A nanobody against a FeoA-like protein

The target was the ferrous iron transporter FeoA-like domain-containing protein from Eubacteriales.

Target sequence: MTIVDGMIDGTYIVTDISMEGPIMRRLESLGINSGTKLRLMNRKRNGTVIIKVRGTRWAIGKDIAGGILVNPAEGEDANGSN

Starting nanobody, numbered sequentially along the chain: EVQVVESGGGLVQPGGSLRLSCAASGFSLDSGFADIGWYRQAPGNQHERVAIITFLGRTEYPDSVKGRFTISRDNAKNTGYLQMNSLKSEDTAVYYCATAWGIRPVDEYDYWGQGTQVTVSS

Computed backbone of the complex, before any changes:
Amino acid sequence: MTIVDGMIDGTYIVTDISMEGPIMRRLESLGINSGTKLRLMNRKRNGTVIIKVRGTRWAIGKDIAGGILVNPAEGEDANGSN
Amino acid sequence: EVQVVESGGGLVQPGGSLRLSCAASGFSLDSGFADIGWYRQAPGNQHERVAIITFLGRTEYPDSVKGRFTISRDNAKNTGYLQMNSLKSEDTAVYYCATAWGIRPVDEYDYWGQGTQVTVSS
């Protein structure tokens, strides 16, 4: 599944980044790569998703979010998580 | 300094066409993975989004302009376009181009141009 398909407030583990090299490198420079834990905070009407990674919130455009493949993570408390 | 500049507005008759341009400078729409949006505001109204084109070229339009407006982009020229056909008096507004980085901290704002006036005389 992609992060776009996630539930709001759900926690996920990135399994793959299925995108062009420059986009992948940008995500990697932000610490978003295979194995990264993230939380889906919100989804905007234009398809932009807001994710939380290690305490930082990122706005991710629809096409880019559609290339972030994830599996559900077991129940982490988003308020108490890193 | 990042800048966005609209051009191509003007006065047209109902049924007419205009093509707006959105020229970006100070960053690359391509290397910034940017989406481009066109918005409009008539006096007394809030901004209405009239088109968006994503980095990968997907487009979305509200029903009020669907079938009449076409957004496009030319990353090599660092420019977005809005082709407006079958214009109606209701399309009279200031048109704004805005661009957004494809990956950004949530506290970073979109870049907006100063606007270009489109007037459709009834």

Every structure and binding outcome here was computed rather than measured.

Round 1. The substitution was V to A at position 106 in CDR3, where valine lay against target I50, R57, W58 and A59. The binder was predicted to outperform the starting design and became the parent. Alanine lost the A59 contact but kept the others, including a main-chain hydrogen bond to target R57, so a methyl group probably fitted more comfortably.

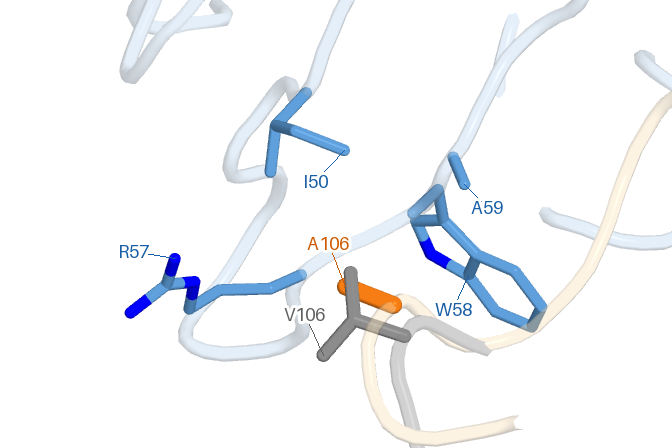
V to A at position 106, with the old side chain gray, the new one orange, and target I50, R57, W58 and A59 blue. These views use one predicted model apiece and draw its polar contacts as dashes; the discussion ignores those that don't recur across predictions.

Round 2. D to Y at position 35 and L to Y at 56 accompanied A to V at 106. Binder D35 in CDR1 had grazed target G61 and K62, L56 in CDR2 had touched target D63, and A106 had rested on the target's strands. Introducing all three brought a large decline in predicted binding. No reliable pose emerged, so crowding by the larger side chains was only a guess.

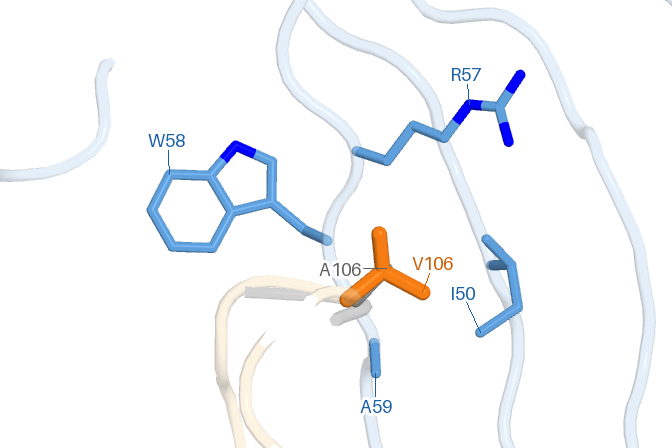
A to V at position 106, with target I50, R57, W58 and A59.

Round 3. D to S at position 30 came with R to V at 104. Binder D30 had no stable contact, while R104 paired its backbone with target A59 and sat near the like-charged target K44. The short version: likely worse binding. The complex was too uncertain to show why.

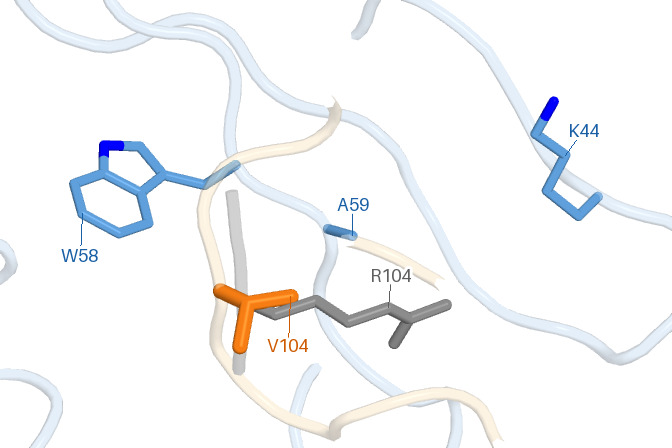
R to V at position 104, with target K44, W58 and A59.

Round 4. L to F at position 56 was paired with G to P at 102. The old residues had hydrogen-bonded through their backbones to target D63 and G61, respectively. In the prediction, this binder fell far below the parent and had no dependable pose. Proline lacks an amide hydrogen and restricts the backbone, so it may have broken the G61 pairing, though it was not tested alone.

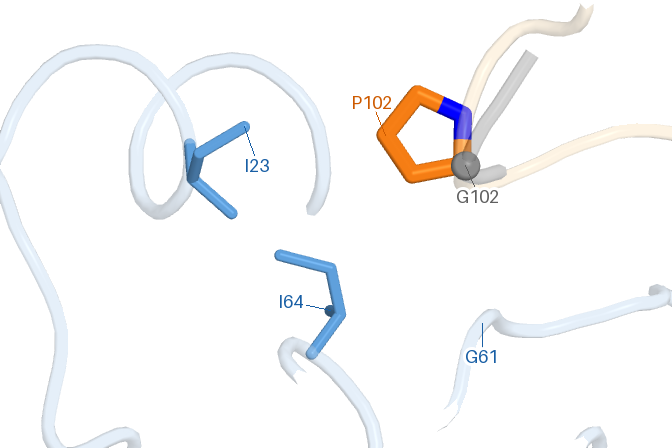
G to P at position 102, with target I23, G61 and I64.

Round 5. T to H at position 54 joined G to L at 102, replacing hydrogen-bond partners of target D63 and G61, respectively. What followed was a steep drop in predicted binding, without a trustworthy pose. Position 102 perhaps needed glycine's small size or flexibility, but the two effects could not be separated.

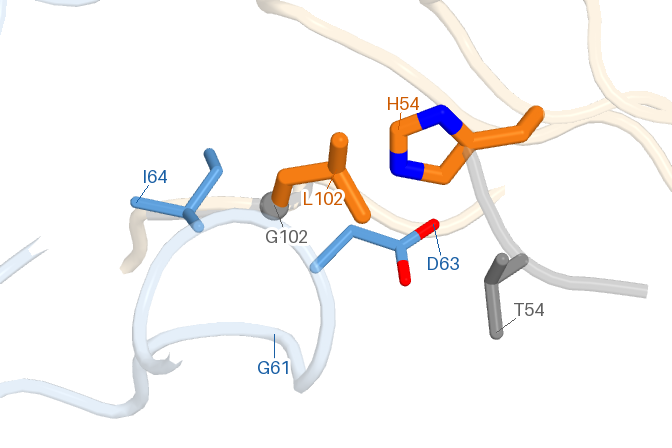
G to L at position 102 and T to H at 54, with target G61, D63 and I64.

Round 6. D to T at position 35 came with I to L at 103. Binder D35 had only skimmed the target, whereas I103 nestled among target R26, L27, I60 and I64. In short, binding was likely worse. The binder could not be placed reliably; that largely hydrophobic site may have preferred isoleucine's shape, or position 35 may have contributed.

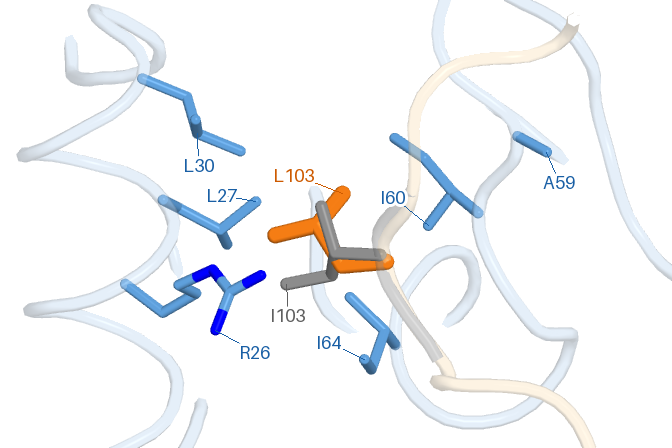
I to L at position 103, with target R26, L27, L30, A59, I60 and I64.

Round 7. T to H at position 54 was combined with R to S at 104. Binder T54 had hydrogen-bonded to target D63, and R104 had lain on target A59, near K44. The binder outperformed the parent in the prediction and replaced it. H54 rested against target K62 and D63, and S104 kept the backbone bond to target A59. Binder Y109 gained contacts with target K44, T48 and A59, while binder L56 lost its bond to D63. Relief of charge repulsion plausibly helped, though neither substitution was isolated.

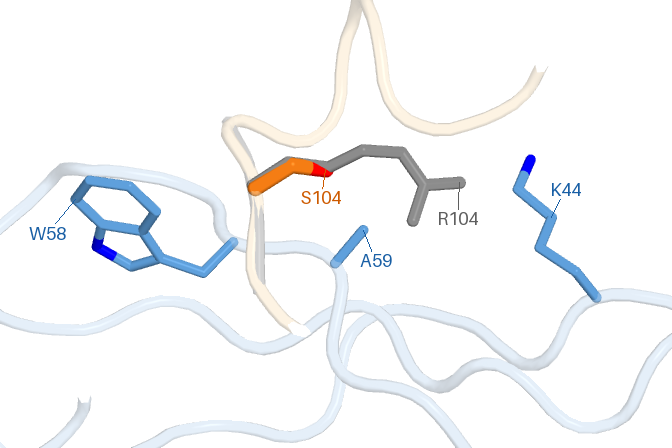
R to S at position 104, with target K44, W58 and A59.

Round 8. R to T at position 58 and D to E at 107 replaced residues salt-bridged to target D63 and R57, respectively. Introducing them improved predicted binding, and both were kept. E107 preserved its bridge, T58 hydrogen-bonded to target D63 through backbone and side chain, and binder L56 regained its bond there. A short polar residue may have let CDR2 close more snugly around that carboxylate.

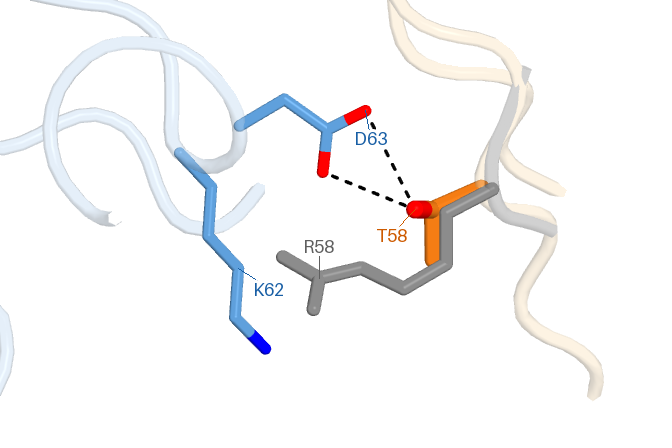
R to T at position 58, with target K62 and D63.

Round 9. A to G at position 106 removed the methyl group that touched target I50, R57 and W58. The short version: likely much worse binding. Glycine made backbone bonds to target R57 and A59, and binder L56 reached target I23, but the packing at 106 vanished. So did binder E107's salt bridge and Y109's contacts with target K44 and T48. Alanine probably both filled a small hollow and steadied the loop.

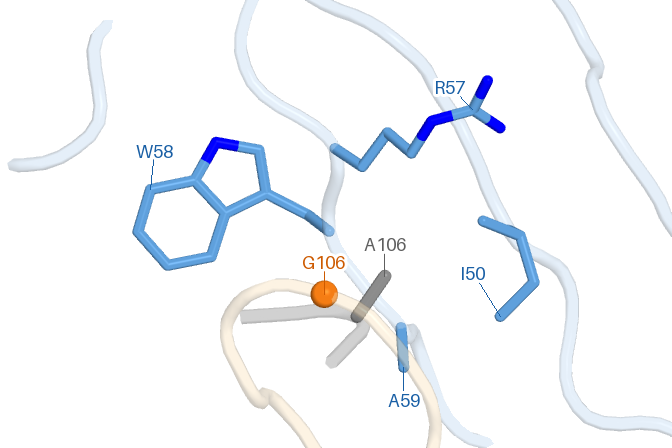
A to G at position 106, with target I50, R57, W58 and A59.

Round 10. H to T at position 54 and T to R at 58 restored two starting residues. Histidine had touched target K62 and D63, and threonine had hydrogen-bonded to D63. The modelled binder underperformed the parent. T54 recovered its hydrogen bond and R58 its salt bridge to target D63, which together seemed worth less than the arrangement they displaced.

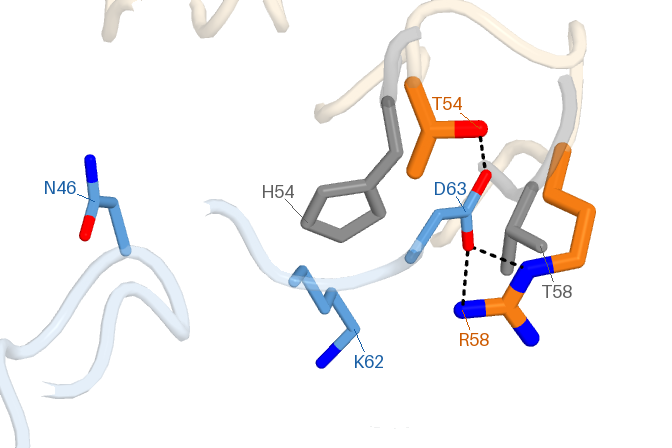
H to T at position 54 and T to R at 58, with target N46, K62 and D63.

Round 11. F to Y at position 55 added a hydroxyl to a ring lying against target I23. This produced essentially no shift in predicted binding, and the parent stayed. Tyrosine made the same contact, suggesting that the ring did the work.

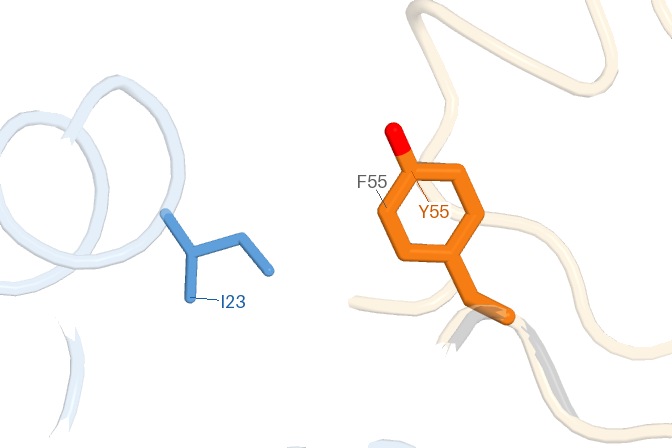
F to Y at position 55, with target I23.

Round 12. S to I at position 104 came with P to H at 105. Serine had paired with the backbone of target A59, and proline had leaned on target W58. In brief, binding was likely far worse. Both contacts survived, so they did not explain the loss. Giving up proline's rigidity, or placing a branched residue at 104 as in round 3, may have disfavored the loop's bound shape.

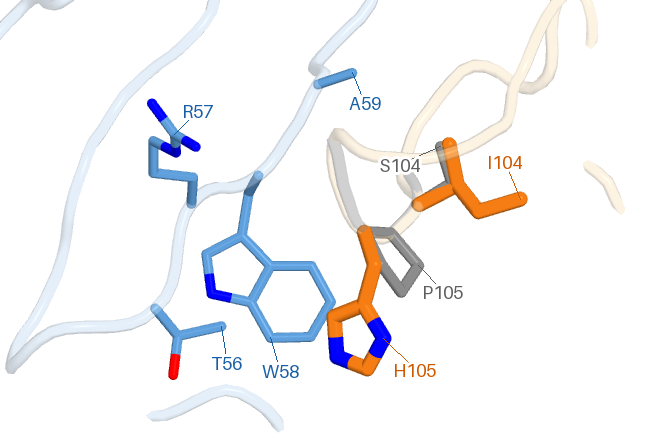
P to H at position 105 and S to I at 104, with target T56, R57, W58 and A59.

Round 13. The substitutions were F to Y at position 55, L to R at 56 and W to P at 101. Binder F55 had touched target I23, L56 had touched target D63, and W101 had no regular partner. The binder was predicted to beat the parent, and all three were carried forward. R56 spread across target M19, I23, D63 and I64, hydrogen-bonded with D63 and formed a salt bridge with E20. Y55 stayed on target I23, and P101 made no lasting contact. Binder D110 gained a bridge to target K44, while E107 lost its bridge and Y109 left target K44 and T48. Arginine's reach was a plausible cause, but proline could also have reshaped CDR3.

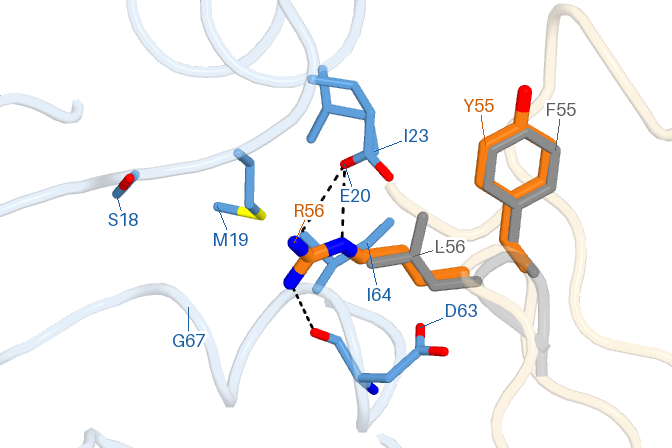
L to R at position 56 and F to Y at 55, with target S18, M19, E20, I23, D63, I64 and G67.

Round 14. S to E at position 31 and Y to P at 109 changed two residues without persistent target contacts in the parent. They brought an improvement in predicted binding and were retained. E31 hydrogen-bonded to target R26 through its backbone, while P109 found no stable partner. The benefit may therefore have come from loop conformation.

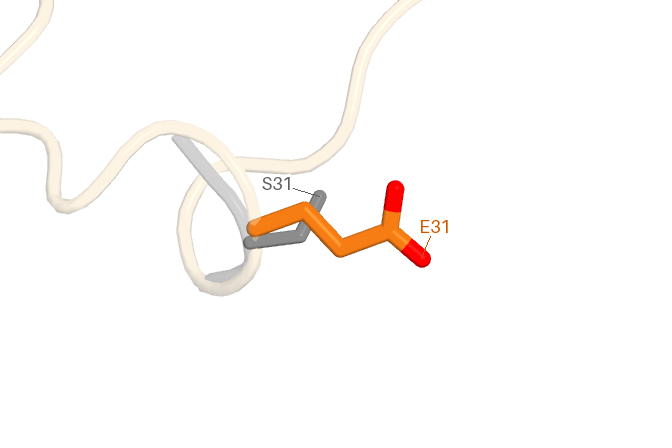
S to E at position 31, with no target residue near enough to draw.

Round 15. E to Q at position 60 accompanied A to V at 106. Binder E60 had formed a salt bridge with target K62, and A106 had touched target I50, R57 and W58. The upshot was likely worse binding. Neutral glutamine only brushed K62, and valine lost the W58 contact. Either could have mattered, and the valine result agreed with round 1.

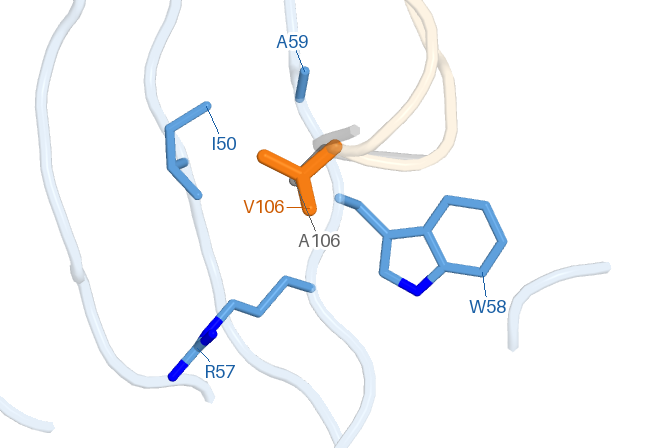
A to V at position 106, with target I50, R57, W58 and A59.

Round 16. F to W at position 33 came with G to K at 57. Binder F33 had covered target P22, I23 and R26, and the G57 backbone had bonded to target D63. The binder was predicted to underperform the parent. Tryptophan added target I64, and binder D35 no longer sat near the like-charged D63. However, K57 lost the backbone bond and binder R56 left target M19 and I23, suggesting that replacing glycine disturbed CDR2.

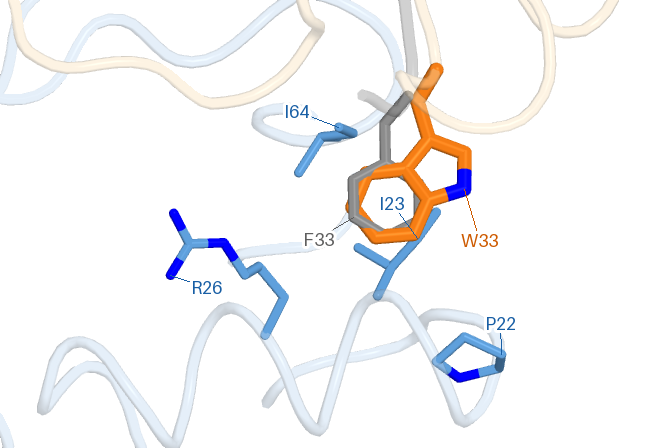
F to W at position 33, with target P22, I23, R26 and I64.

The best design came from round 14. It had a confidently modelled interface and was predicted to bind far better than the start.

Final sequence: EVQVVESGGGLVQPGGSLRLSCAASGFSLDEGFADIGWYRQAPGNQHERVAIIHYRGTTEYPDSVKGRFTISRDNAKNTGYLQMNSLKSEDTAVYYCATAPGISPAEEPDYWGQGTQVTVSS

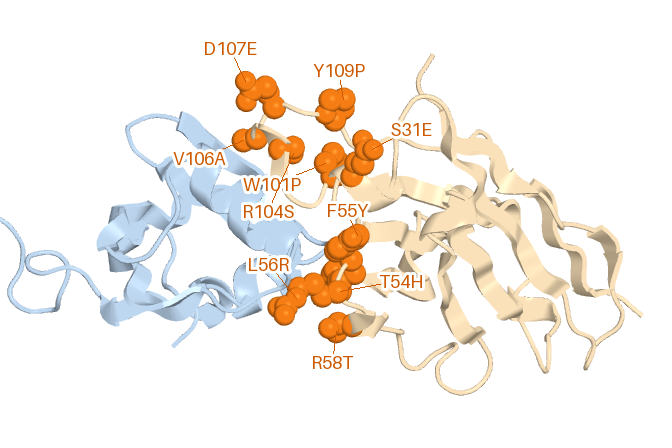
The final complex, with the target pale blue, the binder pale orange and side chains that differ from the start as orange spheres.

Overall, the predictions favored a CDR3 whose backbone paired with target R57, A59 and G61. On the binder, that meant glycine at 102, isoleucine at 103 for hydrophobic packing, small polar serine at 104 and proline at 105. The cleanest evidence was for alanine at 106, which beat both valine and glycine in single substitutions.

In CDR2, the predictions favored H54, R56, G57 and T58 gathered around target D63, with binder R56 and E60 complementing the charges of target E20 and K62. Aromatic rings at binder positions 33 and 55 covered the helix around target I23, with phenylalanine and tyrosine about equal at 55. The changes to avoid were replacing glycine at 57 or 102, putting branched hydrophobic residues at 104, altering 35, 103 or 105, and neutralizing 60, although each of these warnings rested on combined substitutions.